Shaping a minibinder against the flagellar protein FliS

This site on FliS, a flagellar protein from Peptococcaceae, poses a problem of mixed chemistry. Its helices display leucine, methionine and phenylalanine beside serines and acidic side chains, so a partner has to cover greasy surface without stranding polar groups away from water.

Target sequence: MNTATPERLLVMLYDGLLRFMNEAGLALKDRQLEQAHRALIRAQEIVLELRSTLKMEVAPELADSLRSLYTFFYEKLIEANRTKTLEPLTEITGMVTELRNSFQQAEQQVLAAKEGRECV

Starting binder, 81 residues: MSVISAKGIILDALLRVLLYLVKKGGPELAKALFKKIKKHKSKKEIVEKIREIAKDQGVSDEDIEKDIKKLEKIMEEVEKE

The predicted pose of the binder on its target:
């Protein structure tokens, strides 16, 4: 339970976010508005959790930039839910994916360093 | 030596999003993100790191330079503001 690295936890949060965004998109296409609402609420909660994980004392200008991106994602998920449209979701999905990939790469680099001589 | 700093992780994440926005035609968001990053990193350093990211993603040298030209246009527009 306490063996997950911070980077692993972030990747898991991003994977959950993408899963709920996809669920919301499918529900919006099928006009299952209650299901879309619930998935978008879950996605919003994950974005707030991601934002809460930022430690501003580490690289404050860069952390502020990432915090601003999370705020932008949150606002787009609210817009999708208010308007019941796909466009705000599709607008942010690629950005969320790139962040997820960066933190996955960071996780892999941390694991390699902890295992020591990975190149031996 | 293989120690990864939190600052480097955050910068890599921000630059991946910036490159994505440049490639997919999100110029207003790309400008906003660049404005925040440039407070901390020089224009040349940002371009250099974007090239490294693109090469790691397997992008051809030709496509990398196309993306860099788009990024440089965005940076010029921000400098005029």

All structures and outcomes here were computed from models of the interface, and none was measured. Each mutant was made from, and compared with, the best design up to that point, called the parent. Replacements were always in the binder.

The first mutant combined alanine 13 to tryptophan with leucine 21 to tryptophan, and came out far behind in the prediction. On the binder's first helix, Ala13 had touched target Phe103 and hydrogen-bonded through its backbone to Ser102, while Leu21 had met target Met95. The mutant could not be placed reliably. Crowding was plausible, but neither ring could be blamed alone.

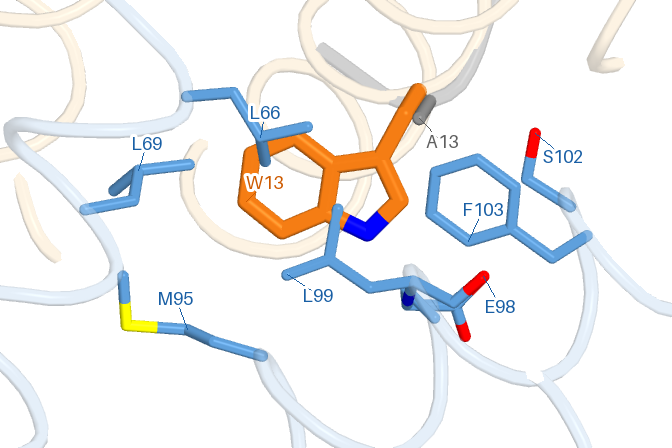
Alanine 13 to tryptophan, overlaid on the parent's pose near target Ser102 and Phe103, with the old side chain gray, the new one orange and target residues blue. Here and below, any dashes link polar atoms that lie close in one sampled model; the text counts only contacts that most of the models share.

Tyrosine 20 to methionine was expected to reduce affinity sharply. The tyrosine had lain across target Gly94, Met95 and Glu98, and no dependable complex emerged without it. A broad ring probably covered the shallow surface at the glycine better than a thin chain could.

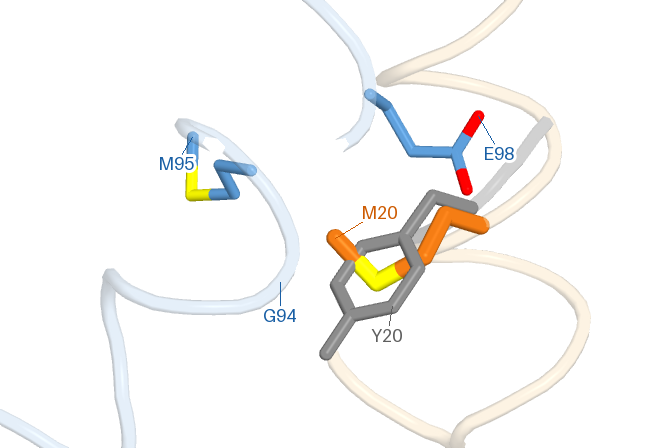
Tyrosine 20 to methionine, with target Gly94, Met95 and Glu98.

Leucine 14 to methionine fell behind in the prediction. Leu14 had nestled among target Leu62, Ser65 and Leu66, whereas the mutant's placement was uncertain. Both side chains are nonpolar, which suggested that leucine's branched shape mattered.

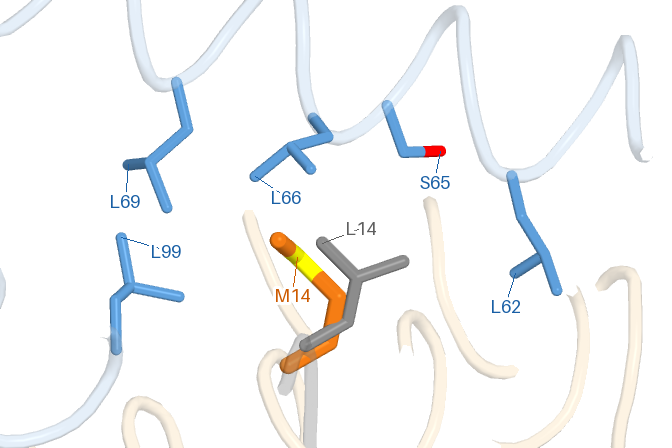
Leucine 14 to methionine, near target Leu62, Ser65 and Leu66.

With leucine 21 to glutamate, predicted affinity dropped. The glutamate still reached target Met95, but presumably paid for holding a charge against nonpolar surface. Elsewhere, binder Leu29 traded target Phe72 for Leu69 and Met95, and binder Lys39 gained target Glu61.

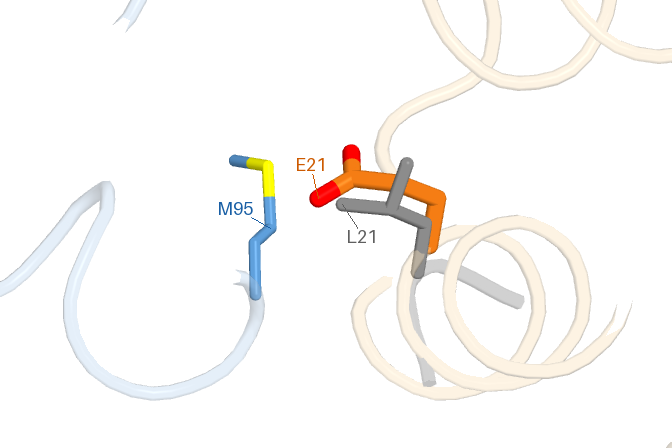
Leucine 21 to glutamate, beside target Met95.

Lysine 43 to proline came out ahead in the prediction and became the parent. Neither residue, in the third helix, kept steady contact with FliS, although binder Ile10 now reached target Leu66 and binder Leu29 reached target Glu91. Proline restricts the backbone and may have adjusted the fold, but direct contacts offered no explanation.

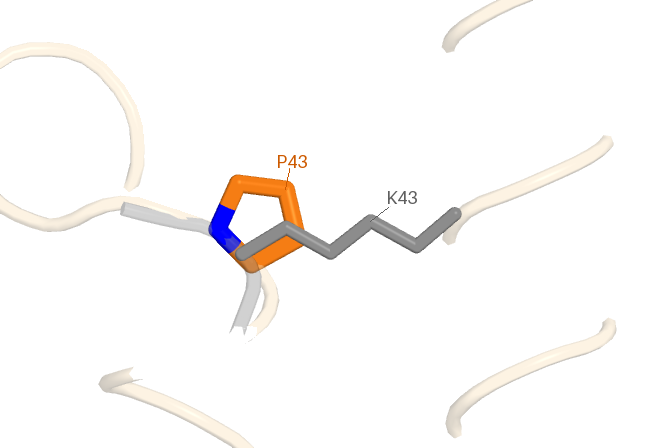
Lysine 43 to proline, with no target residue near enough to draw.

Changing isoleucine 4 to asparagine was expected to reduce affinity. From the loop before the first helix, Ile4 had rested on target Gln109 and Val110. Asparagine made no lasting contact, probably because its amide was better satisfied in water.

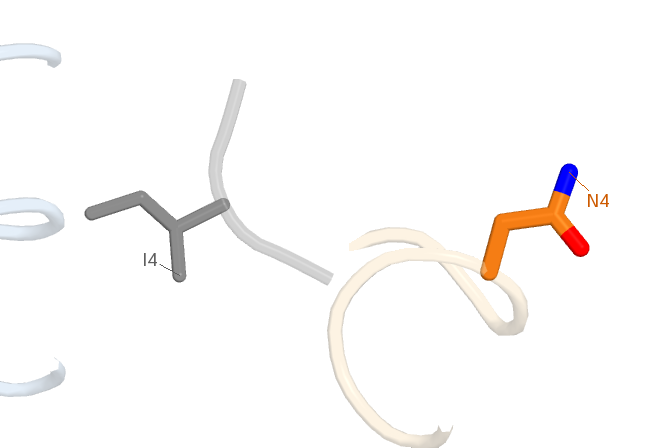
Isoleucine 4 to asparagine, with the parent overlaid on the new pose and no target residue within drawing range.

The prediction put arginine 16 to methionine far behind. Arg16 had leaned on target Ser102 and hydrogen-bonded to Gln105. Methionine cannot donate such a bond from its side chain, which may be why the mutant found no convincing orientation.

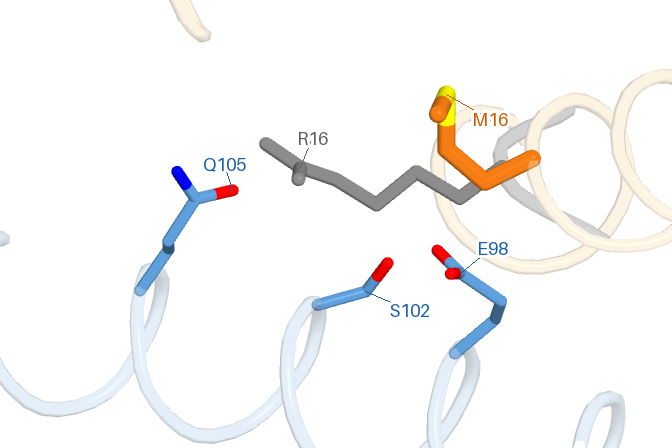
Arginine 16 to methionine, with target Glu98, Ser102 and Gln105.

Together, leucine 29 to arginine and histidine 40 to alanine were expected to enhance affinity, and both second-helix replacements were carried forward. Position 29 kept target Phe72 but no longer touched Glu91, and position 40 kept target Leu62 but gave up Glu61. Arginine may have suited the acidic surroundings, though no salt bridge appeared and the credit could not be divided.

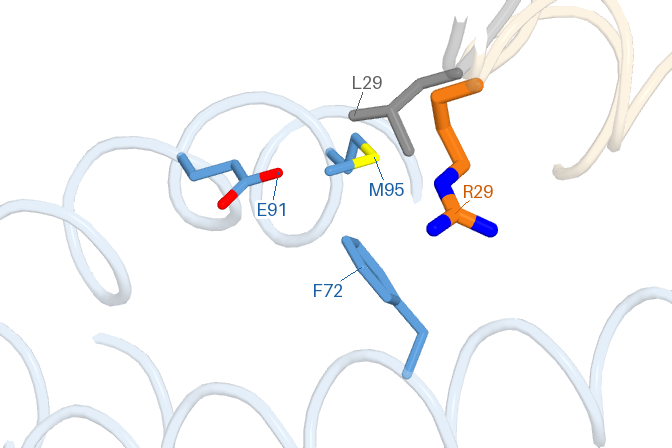
Leucine 29 to arginine, near target Phe72, Glu91 and Met95.

Valine 17 to asparagine trailed this new parent in the prediction. Like valine, asparagine touched target Leu69, Met95 and Leu99, and it added a hydrogen bond to the Met95 backbone, while binder Ile4 lost target Val110. One bond apparently did not repay the cost of stripping water from an amide in so greasy a spot.

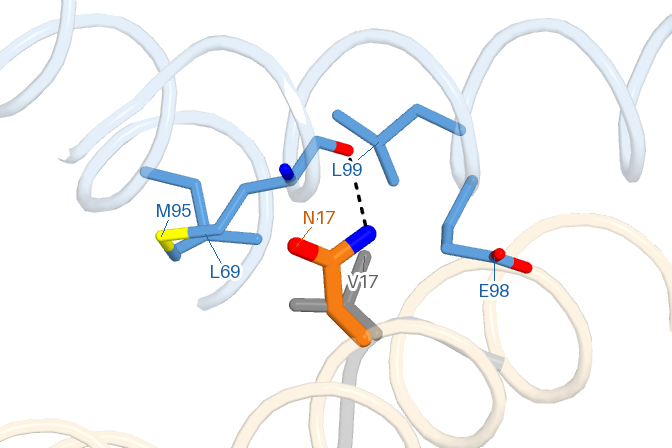
Valine 17 to asparagine, among target Leu69, Met95 and Leu99.

A large loss of affinity was predicted for leucine 14 to glutamine. Leucine's fit against target Leu62, Ser65 and Leu66 gave way to an unreliable model. Glutamine, like methionine, lacks leucine's shape, and its polarity probably added a further penalty.

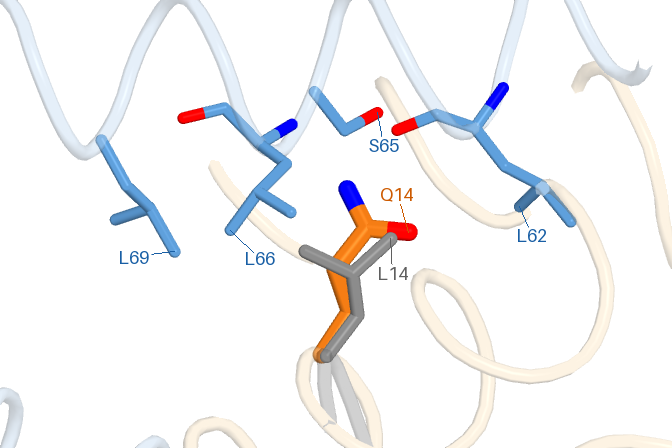
Leucine 14 to glutamine, overlaid on the parent's pose near target Leu62, Ser65 and Leu66.

Alanine 40 to lysine came out behind in the prediction. Alanine had sat against target Leu62, whereas lysine only grazed Glu61 and Leu62. A nearby opposite charge was evidently not enough to hold this long, flexible chain in a salt bridge.

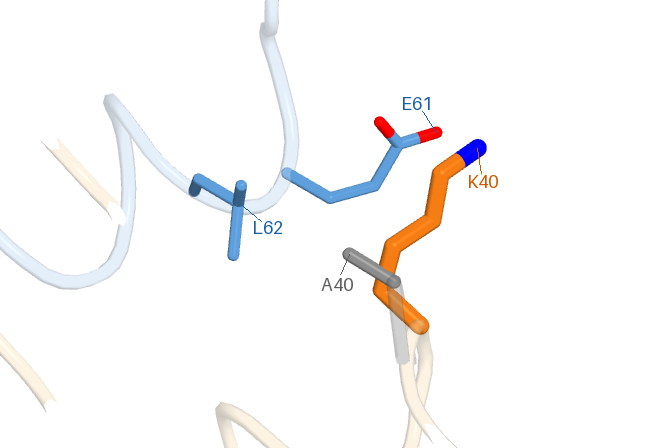
Alanine 40 to lysine, beside target Glu61 and Leu62.

Pairing isoleucine 4 to leucine with tyrosine 20 to leucine lowered the expected affinity. Leu4 still met target Gln109 and Val110, and Leu20 still met target Gly94, Met95 and Glu98, so the contacts did not explain the decline. Loss of the ring would fit the earlier methionine result, but either replacement could have contributed.

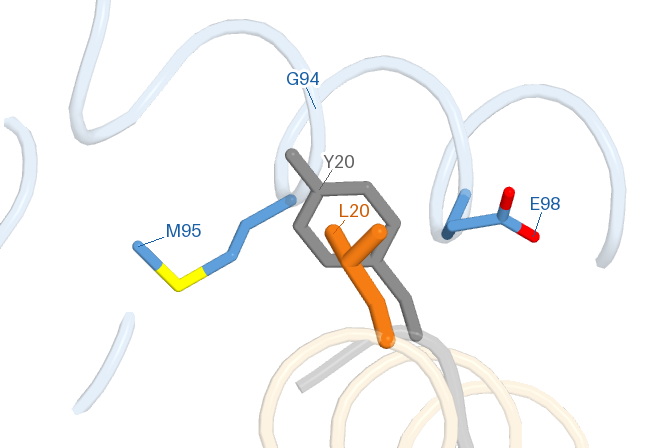
Tyrosine 20 to leucine, with target Gly94, Met95 and Glu98.

The mutant carrying isoleucine 9 to threonine and alanine 13 to valine landed far behind in the prediction. Ile9 had covered target Phe103 and Ala106, but threonine merely brushed Ala106. Val13 touched target Leu99, Ser102 and Phe103 without alanine's backbone hydrogen bond. Binder Asp12 also lost its bond to Ser102, and binder Ile4 lost both partners, although binder Val3 gained target Glu7. Extra bulk at 13, less nonpolar surface at 9, or both may have shifted the helix.

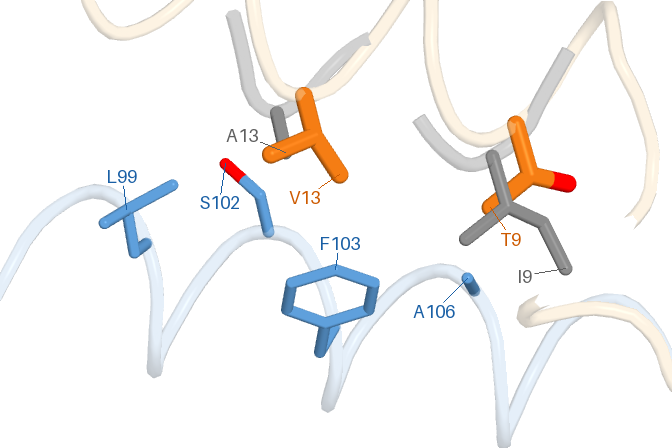
Isoleucine 9 to threonine and alanine 13 to valine, near target Leu99, Ser102, Phe103 and Ala106.

Isoleucine 10 to glutamate, made with arginine 29 to glutamate, was expected to reduce affinity. Position 10 kept target Leu66 but lost Leu62, and position 29 left target Phe72 and lay near the like-charged Glu91. Binder Ile4 and Lys7 shed contacts too. Lost packing and repulsion were both plausible causes.

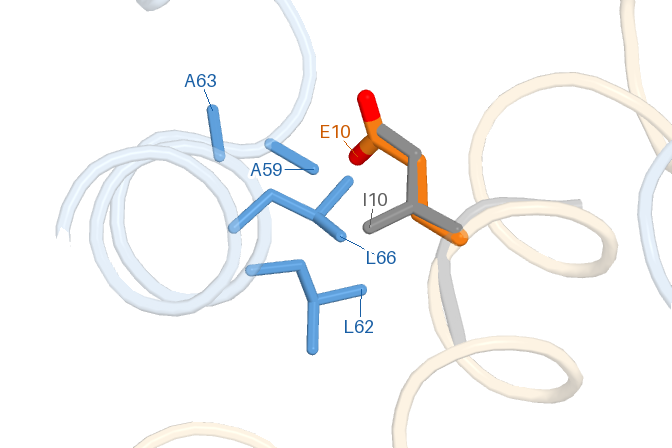
Isoleucine 10 to glutamate, near target Leu62 and Leu66.

Predicted affinity fell steeply with isoleucine 4 to asparagine plus aspartate 12 to valine. In the parent, Ile4 had touched target Gln109 and Val110, and Asp12 had hydrogen-bonded to target Ser102. The mutant gave no trustworthy arrangement. Asn4 alone had cost less in an earlier parent, hinting that losing the aspartate added to the damage.

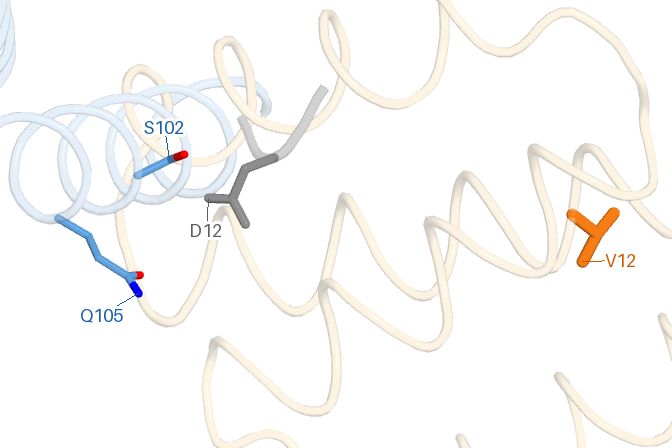
Aspartate 12 to valine, overlaid on the parent's pose beside target Ser102 and Gln105.

Isoleucine 9 to tryptophan with leucine 21 to glutamate came out far behind in the prediction. Trp9 kept target Ala106 and reached Glu7 and Val110, but lost Phe103. Glu21 stayed on target Met95, and binder Lys36 lost target Ser68. Since Glu21 had been unfavorable alone, the tryptophan's share was uncertain.

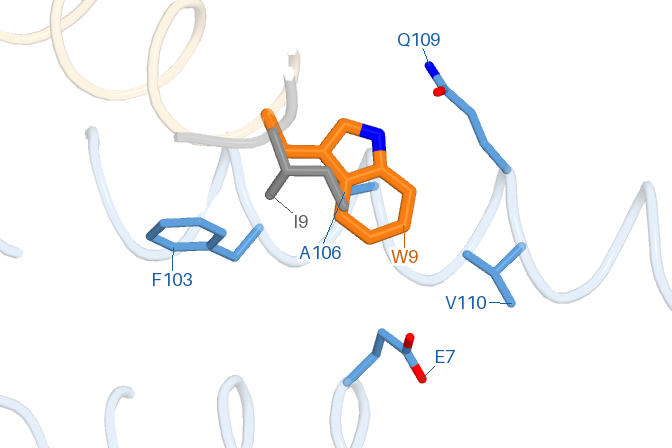
Isoleucine 9 to tryptophan, near target Glu7, Phe103, Ala106 and Val110.

Lysine 7 to glutamate was expected to enhance affinity, and it joined the parent. Early in the first helix, the glutamate touched target Ala59 and Leu62 just as lysine had, while binder Ile10 gained target Ala63. Slightly closer seating may have helped, but no new charge pair accounted for the gain.

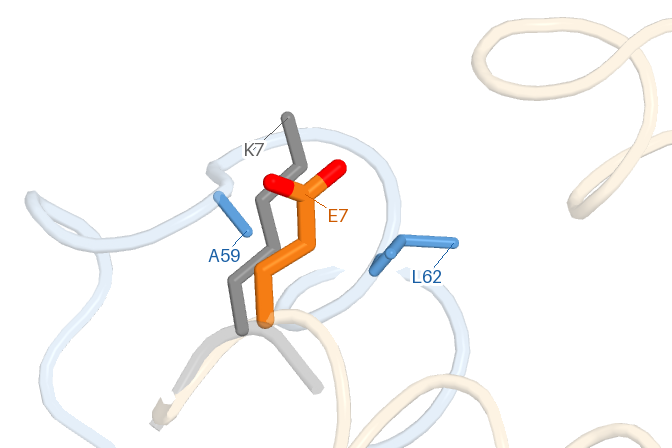
Lysine 7 to glutamate, beside target Ala59 and Leu62.

Isoleucine 10 to leucine came out about level in the prediction and was not kept. Leucine retained target Leu62 and Ala63 but lost Leu66, and binder Glu7 lost target Leu62. The position seemed to tolerate a modest change of nonpolar shape.

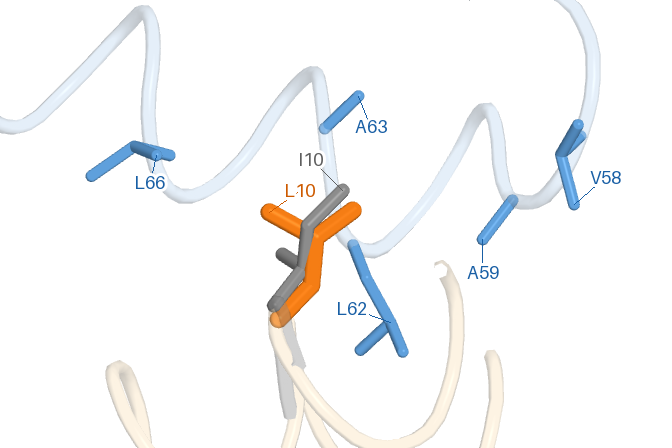
Isoleucine 10 to leucine, with target Leu62, Ala63 and Leu66.

For lysine 41 to leucine, the prediction was reduced affinity. This loop position had no persistent target contact before or after, yet binder Ile10 lost target Ala63 and binder Leu33 lost target Leu69. The effect was presumably indirect, perhaps through the positioning of the helices.

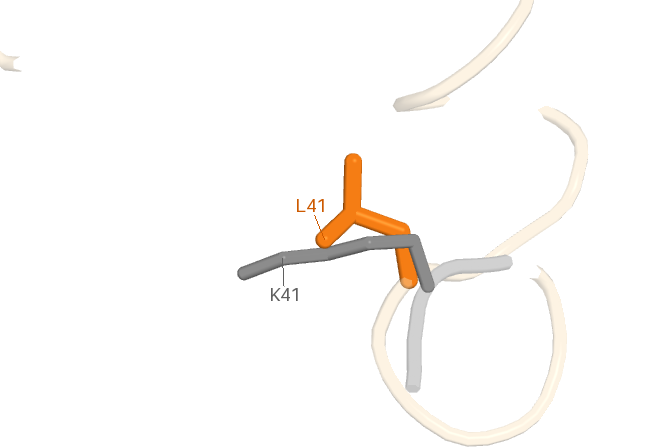
Lysine 41 to leucine, with no target residue close enough to show.

The best design overall carried lysine 7 to glutamate, leucine 29 to arginine, histidine 40 to alanine and lysine 43 to proline. It came out far ahead of the starting binder in the prediction, with a confidently modelled interface.

Final sequence: MSVISAEGIILDALLRVLLYLVKKGGPERAKALFKKIKKAKSPKEIVEKIREIAKDQGVSDEDIEKDIKKLEKIMEEVEKE

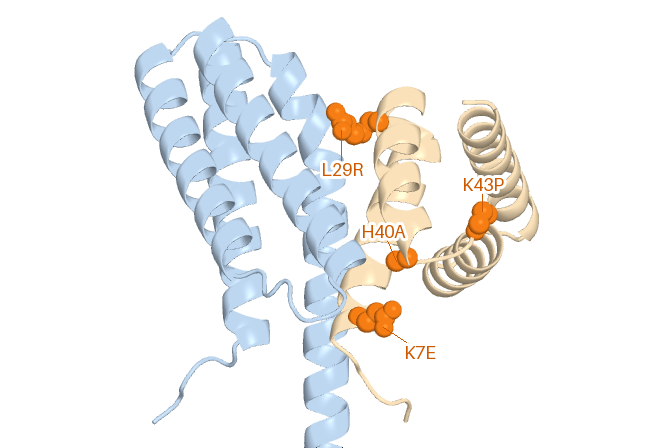
The final complex, with the target pale blue, the binder pale orange and side chains that differ from the start as orange spheres.

Against FliS, the predictions favored a first helix with branched nonpolar side chains at binder positions 9, 10, 14, 17 and 21, covering the target's leucines, Met95 and Phe103. They also favored isoleucine at 4, tyrosine's ring at 20 and, judging only from double mutants, a small residue at 13. Alongside this core, binder Arg16 and Asp12 supplied hydrogen bonds to target Gln105 and Ser102, and binder Lys36, never replaced, formed a salt bridge with target Asp64. Around the edges, the preferred combination was binder Glu7, Arg29, Ala40 and Pro43, with Lys41 retained. The predictions argued against putting amides or charges into the nonpolar face, removing its neighboring hydrogen bonds, or assuming that a larger or more flexible greasy side chain would fit as well.